# Edits to a nanobody against a Nitrospirota PIN domain protein

The nanobody covers two neighboring patches on its target, a PIN domain-containing protein from Nitrospirota. One is a methionine-bearing loop flanked by helical arginines, and the other is a mostly helical face that mixes charged and nonpolar side chains. All structures here are computed, so every effect on binding should be read as a prediction and not a measurement.

Target sequence: MPYYYFDSTALVKRYSMERGTRVVNKLMVKRGKVAILPMWSVTDFYSALSVRAQQGEITRDDCYSVLYKFEMEASQGLFQFISPTMETYLAAKELILDYPALRSAQLQHLALALELKPLRLTVVSADKQLLAACRPAGLHIINPEDD

Starting nanobody: EVQLVESGGGLVQAGDSLRLSCTASGRISSNALMAWFRQAPGKEREFVSVIKLSDGITDYADSVRGRFSISADSAKNTVYLQMNSLKPEDTAVYYCAVNNFPFGYFDEDDDTFDHWGQGTQVTVSS

Numbering is sequential along each chain and follows no antibody scheme. At the start, the binder's CDR3 loop spans both patches, while CDR1 and CDR2 meet target Met17 and several framework residues lie by target Arg22. Each variant is built on the running best, initially the starting nanobody, and compared with it.

## Asp107Phe

In CDR3, Asp107 forms a salt bridge with target Arg14 and rests against Asn25. With phenylalanine there, the variant ranks far lower and cannot be placed reliably on the target. Removing the arginine's charge partner is a likely cause, though the added bulk may also matter.

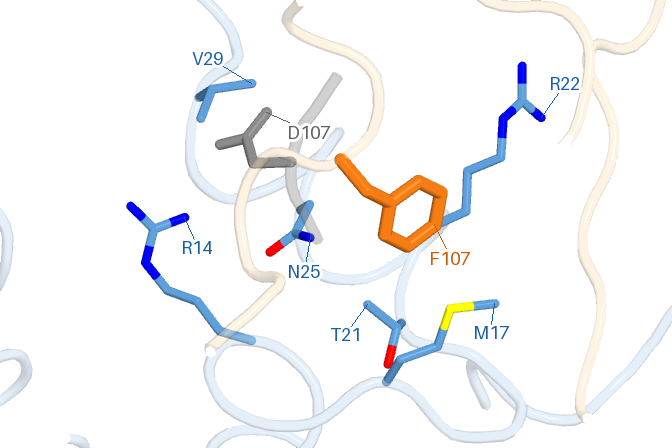
Asp107Phe near target Arg14, Arg22 and Asn25, with the old side chain gray, the new one orange and target residues blue. These views use one predicted model apiece and draw its polar contacts as dashes; a bond that most other predictions lack is treated as absent in the text.

## Pro102Gly/Asp107Ser

Glycine replaces CDR3 Pro102, which touches target Asp62, and serine replaces the aspartate paired with target Arg14. This variant comes out far behind in the prediction, with no dependable binding geometry. Small and large neutral replacements for Asp107 have now both fared poorly, suggesting that its charge matters, but glycine could also loosen the loop.

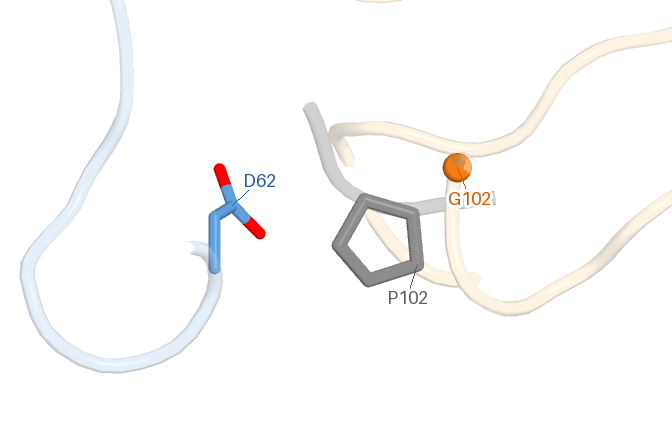
Pro102Gly beside target Asp62.

## Leu33Pro

Leu33 in CDR1, which lies against target Met17, becomes proline. The variant ranks higher and becomes the running best. Proline only grazes Met17. Elsewhere, binder Asn31 gains a hydrogen bond to the target's Glu57 backbone, and binder Asp59 gains a salt bridge with Arg22. Binder Lys52 and Asp62 lose their polar links to target Ser16 and Lys26, respectively. Proline may favor a useful CDR1 shape, but this mixed exchange offers no clear explanation.

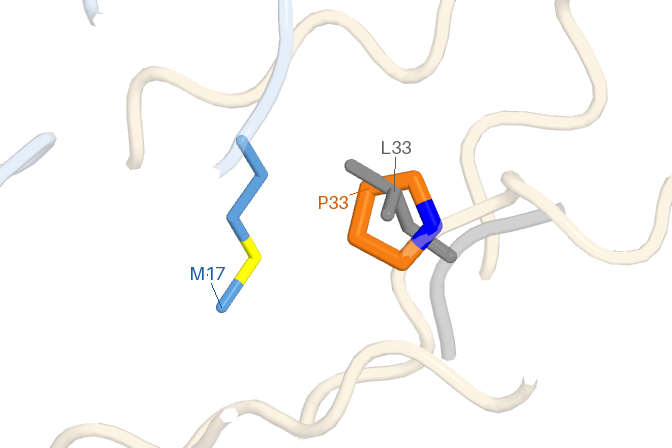
Leu33Pro beside target Met17.

## Ile57Val/Phe103Pro

Ile57 in CDR2 touches target Glu18. Phe103 in CDR3 contacts target Tyr15 and Val66, and its backbone hydrogen-bonds to Ser16. Changing them to valine and proline gives a better predicted binder, and both edits carry forward. Val57 still meets Glu18, while Pro103 trades the old contacts for target Asp62. Binder Pro102 shifts from that aspartate to Ser65 and Val66, and binder Phe101 reaches target Tyr68. Consecutive prolines may stiffen CDR3 against the helix, although neither edit is tested alone.

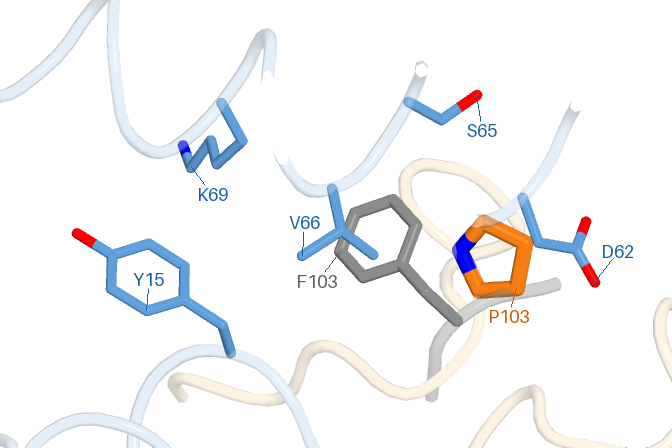
Phe103Pro with target Tyr15, Asp62, Ser65, Val66 and Lys69.

## Phe101Leu/Phe106Trp

Two CDR3 rings change. Phe101 lies against target Ser65 and Tyr68, while Phe106 contacts target Met17 and Arg22 and makes a backbone hydrogen bond to Asn25. The pair is expected to hurt greatly, and the binder's position becomes uncertain. Leucine may cover too little of the helix, or tryptophan may crowd its site.

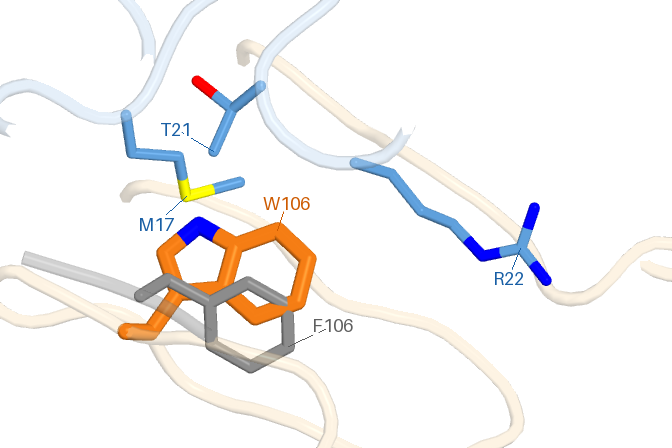
Phe106Trp near target Met17, Thr21 and Arg22.

## Phe101Leu/Phe106Ile

Leucine again replaces the ring on target Ser65 and Tyr68, and isoleucine now replaces the one on Met17 and Arg22. The variant ranks far worse and yields no trustworthy complex. A flat ring may suit methionine and arginine better than a branched chain does, but the shared Phe101Leu could explain both results.

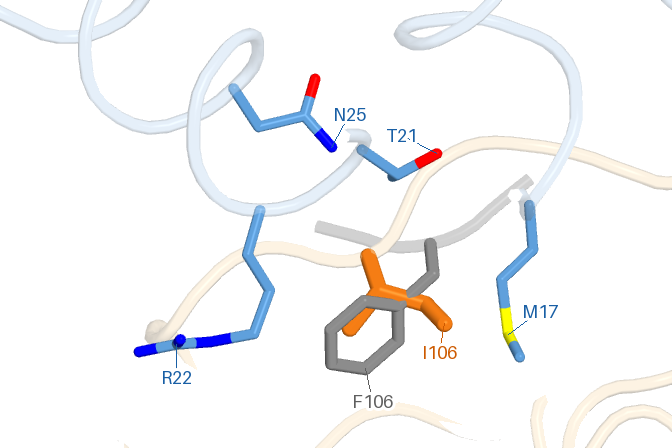
Phe106Ile among target Met17, Thr21, Arg22 and Asn25.

## Ser29Pro/Tyr105Asn

Ser29 in CDR1 only brushes target Asp62, whereas Tyr105 in CDR3 hydrogen-bonds to target Arg14 and nestles among Arg14, Tyr15 and Lys69. With proline and asparagine, the design is a far poorer predicted binder whose placement is unresolved. Loss of the well-connected tyrosine seems the likelier cause, though the proline may contribute.

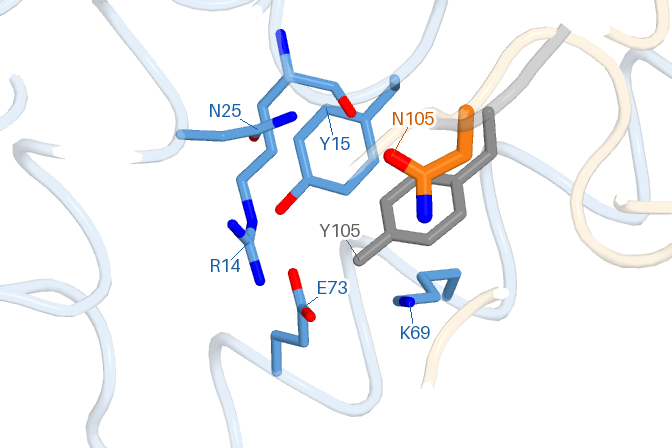
Tyr105Asn near target Arg14, Tyr15 and Lys69.

## Lys52Leu/Gly104Met

Lys52 in CDR2 touches target Met17 and hydrogen-bonds to its backbone, but sits near the like-charged target Arg52. Gly104 in CDR3 shares a backbone-to-backbone hydrogen bond with Met17. The double edit comes out ahead in the prediction and joins the running best.

Leu52 stays against Met17 without the lysine's hydrogen bond. Met104 keeps its backbone bond and adds packing against target Ser16 and Ile58. Binder Val57 and Pro103 gain contacts with target Met17 and Ser65, while binder Asn31, Pro33 and Phe101 lose theirs with Glu57, Met17 and Tyr68, respectively. The benefit may come from relieving repulsion, filling the space beside glycine, or both.

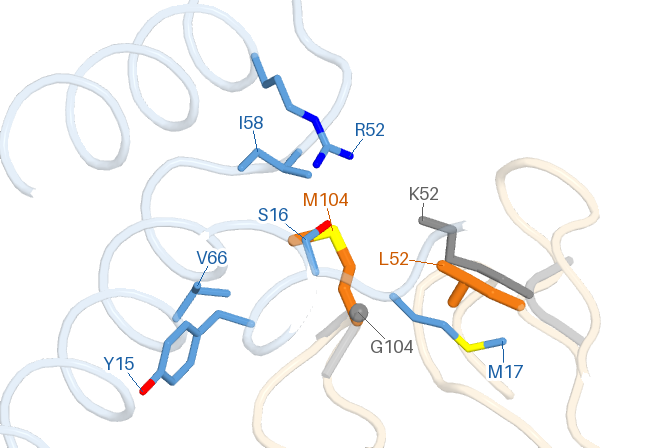
Lys52Leu/Gly104Met with target Ser16, Met17, Arg52 and Ile58.

## Pro103Asn

Asparagine replaces the CDR3 proline that rests on target Asp62 and Ser65. This single edit ranks far lower, leaving the binding arrangement in doubt. The proline ring probably supplies a backbone restraint and compact packing that a flexible polar residue cannot.

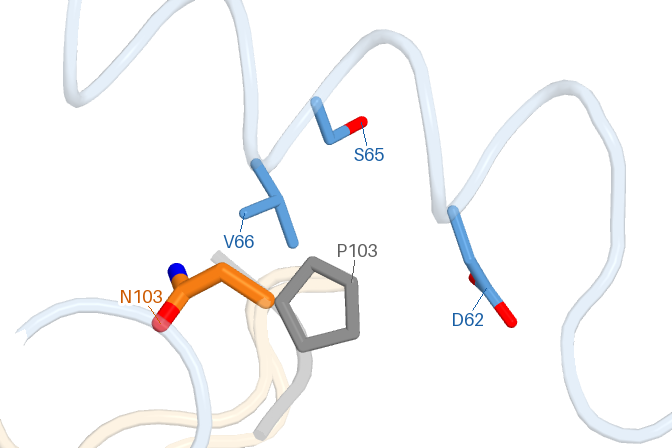
Pro103Asn, overlaid on the earlier design's pose, near target Asp62, Ser65 and Val66.

## Tyr105Leu

Leucine takes the place of the tyrosine that contacts target Arg14, Tyr15 and Lys69. The prediction puts this variant far behind. Leu105 still meets Tyr15 and Lys69 but loses both the hydrogen bond and the packing with Arg14. Among other shifts, binder Asn31 regains its bond to target Glu57 and binder Val57 leaves Met17. Nonpolar bulk alone appears insufficient, probably because engaging Arg14 takes tyrosine's reach and hydroxyl.

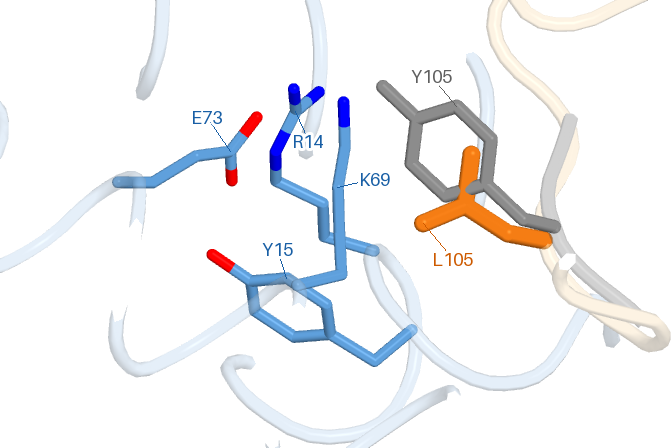
Tyr105Leu with target Arg14, Tyr15, Lys69 and Glu73.

## Met104Trp/Phe106His

In CDR3, Met104 lies against target Ser16 and Ile58, and Phe106 against Met17 and Arg22. Substituting tryptophan and histidine is expected to hurt substantially, and no reliable complex emerges. Tryptophan may be too large for the space, or histidine too polar for Met17.

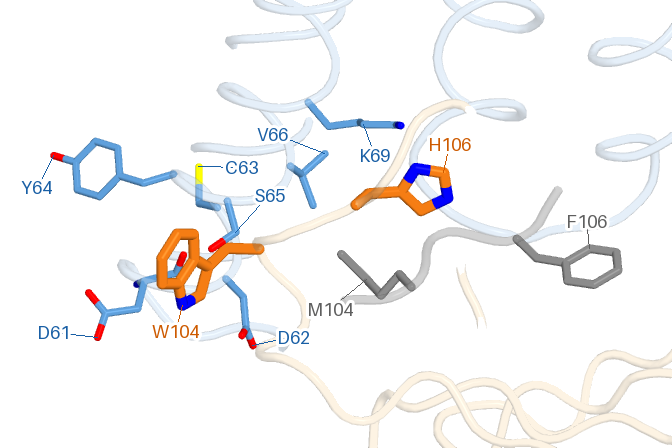
Met104Trp/Phe106His, overlaid on the earlier design's pose, with target Asp62, Ser65, Val66 and Lys69.

## Asp55Leu/Pro103Ile

Asp55 in CDR2 has marginal contact with target Met17, and Pro103 sits on target Asp62 and Ser65. With leucine and isoleucine, the variant ranks far worse and has no well-defined placement. Together with Pro103Asn, this suggests that proline's shape matters more than its nonpolar character, although Asp55Leu may share the blame.

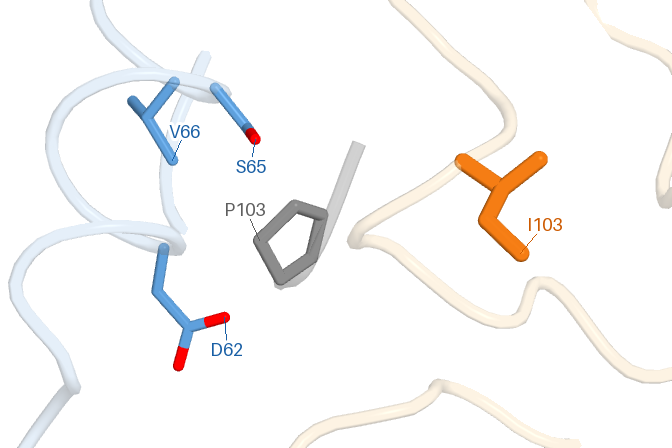
Pro103Ile, overlaid on the earlier design's pose, beside target Asp62, Ser65 and Val66.

## Asp59Arg/Asp110Tyr

Asp59 in CDR2 touches target Arg22, while Asp110 in CDR3 forms a salt bridge with target Lys69 close to the like-charged Glu73. Replacing both acids gives a far poorer predicted binder of uncertain orientation. Arg59 could repel Arg22, and tyrosine cannot balance the charge of Lys69.

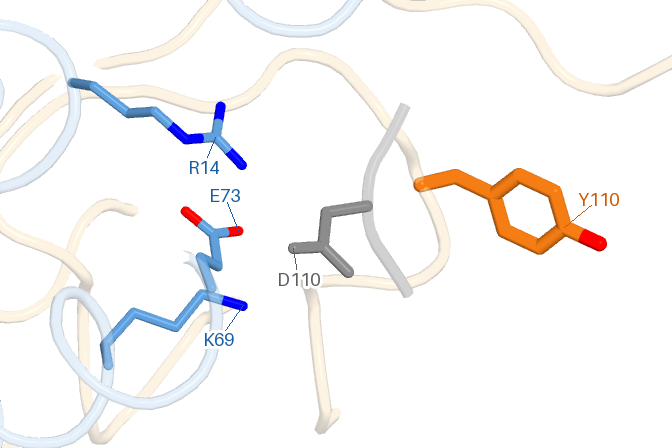
Asp110Tyr, overlaid on the earlier design's pose, near target Arg14, Lys69 and Glu73.

## Asp59Trp

Here only the aspartate next to target Arg22 changes, to tryptophan. The variant ranks far lower, and its contacts cannot be assigned with confidence. A small acid probably suits this arginine, already surrounded by binder residues, better than a large neutral ring.

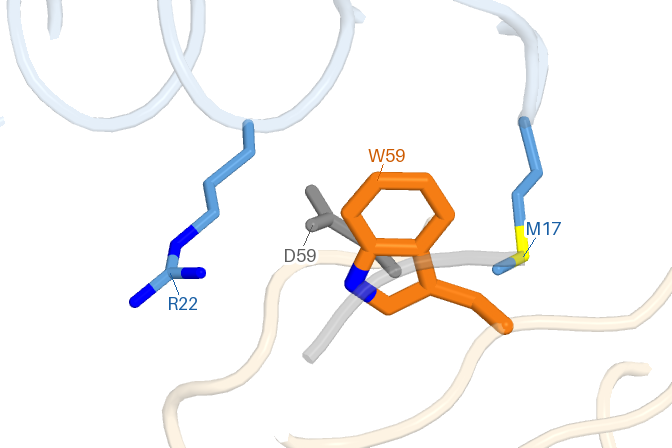
Asp59Trp near target Met17 and Arg22.

## Asp59Asn/Phe106Tyr

Binder Asp59 and Phe106 both contact target Arg22, and Phe106 also meets Met17. One edit turns the acid into an amide, and the other adds a hydroxyl to the ring. Together they come out far behind in the prediction, without a credible docked arrangement. Every Asp59 replacement removes the negative charge, a plausible common cause, but the hydroxyl may also fit poorly.

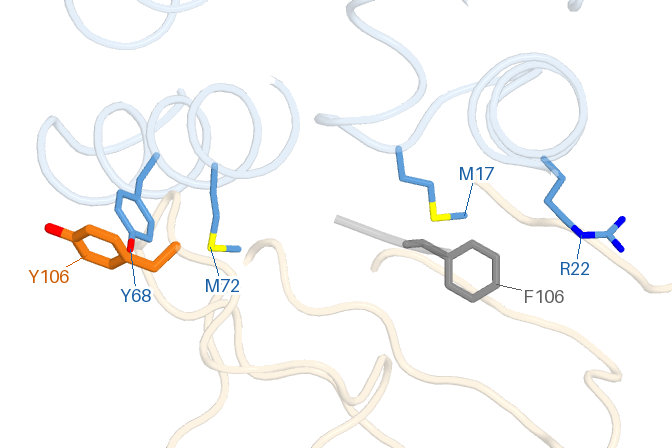
Phe106Tyr, overlaid on the earlier design's pose, with target Met17, Arg22, Tyr68 and Met72.

## Leu33Pro/Lys52Leu/Ile57Val/Phe103Pro/Gly104Met

The overall best design carries these five edits. It ranks far higher than the starting nanobody, and its interface is predicted with confidence.

Final nanobody: EVQLVESGGGLVQAGDSLRLSCTASGRISSNAPMAWFRQAPGKEREFVSVILLSDGVTDYADSVRGRFSISADSAKNTVYLQMNSLKPEDTAVYYCAVNNFPPMYFDEDDDTFDHWGQGTQVTVSS

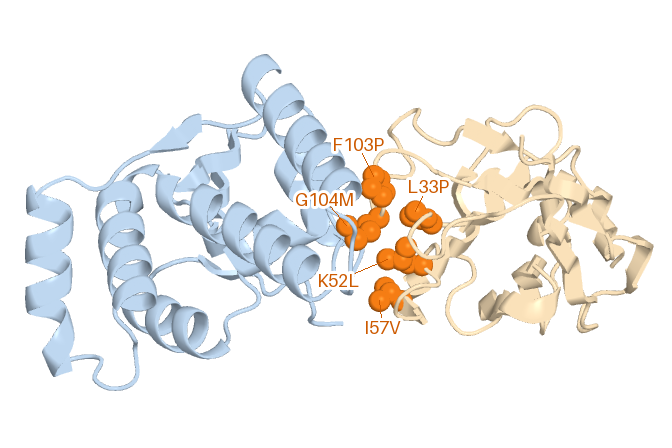
The whole final complex, with the target pale blue, the binder pale orange and side chains that differ from the start as orange spheres.

The predictions favor acidic binder residues facing the target's basic ones: Asp107 at Arg14, Asp59 and Glu108 at Arg22, and Asp110 at Lys69. They also favor binder Tyr105, which both packs against and hydrogen-bonds to target Arg14. Around target Met17, the preferred binder surface is nonpolar, comprising Val50, Leu52, Val57 and Phe106, while Met104 bonds to the target backbone and reaches Ile58. Binder Phe101, Pro102 and Pro103 cover the target helix from Asp62 to Lys69, with proline favored at 103 and also at 33 in CDR1.

The predictions argue against removing those acids, shortening Tyr105 or loosening the proline pair. Replacing Phe101, Phe106 or Asp110, enlarging Met104, or placing a positive charge near target Arg52 also looks unfavorable, but that evidence comes only from paired edits. The roles of Val50 and Glu108 rest on modeled contacts alone.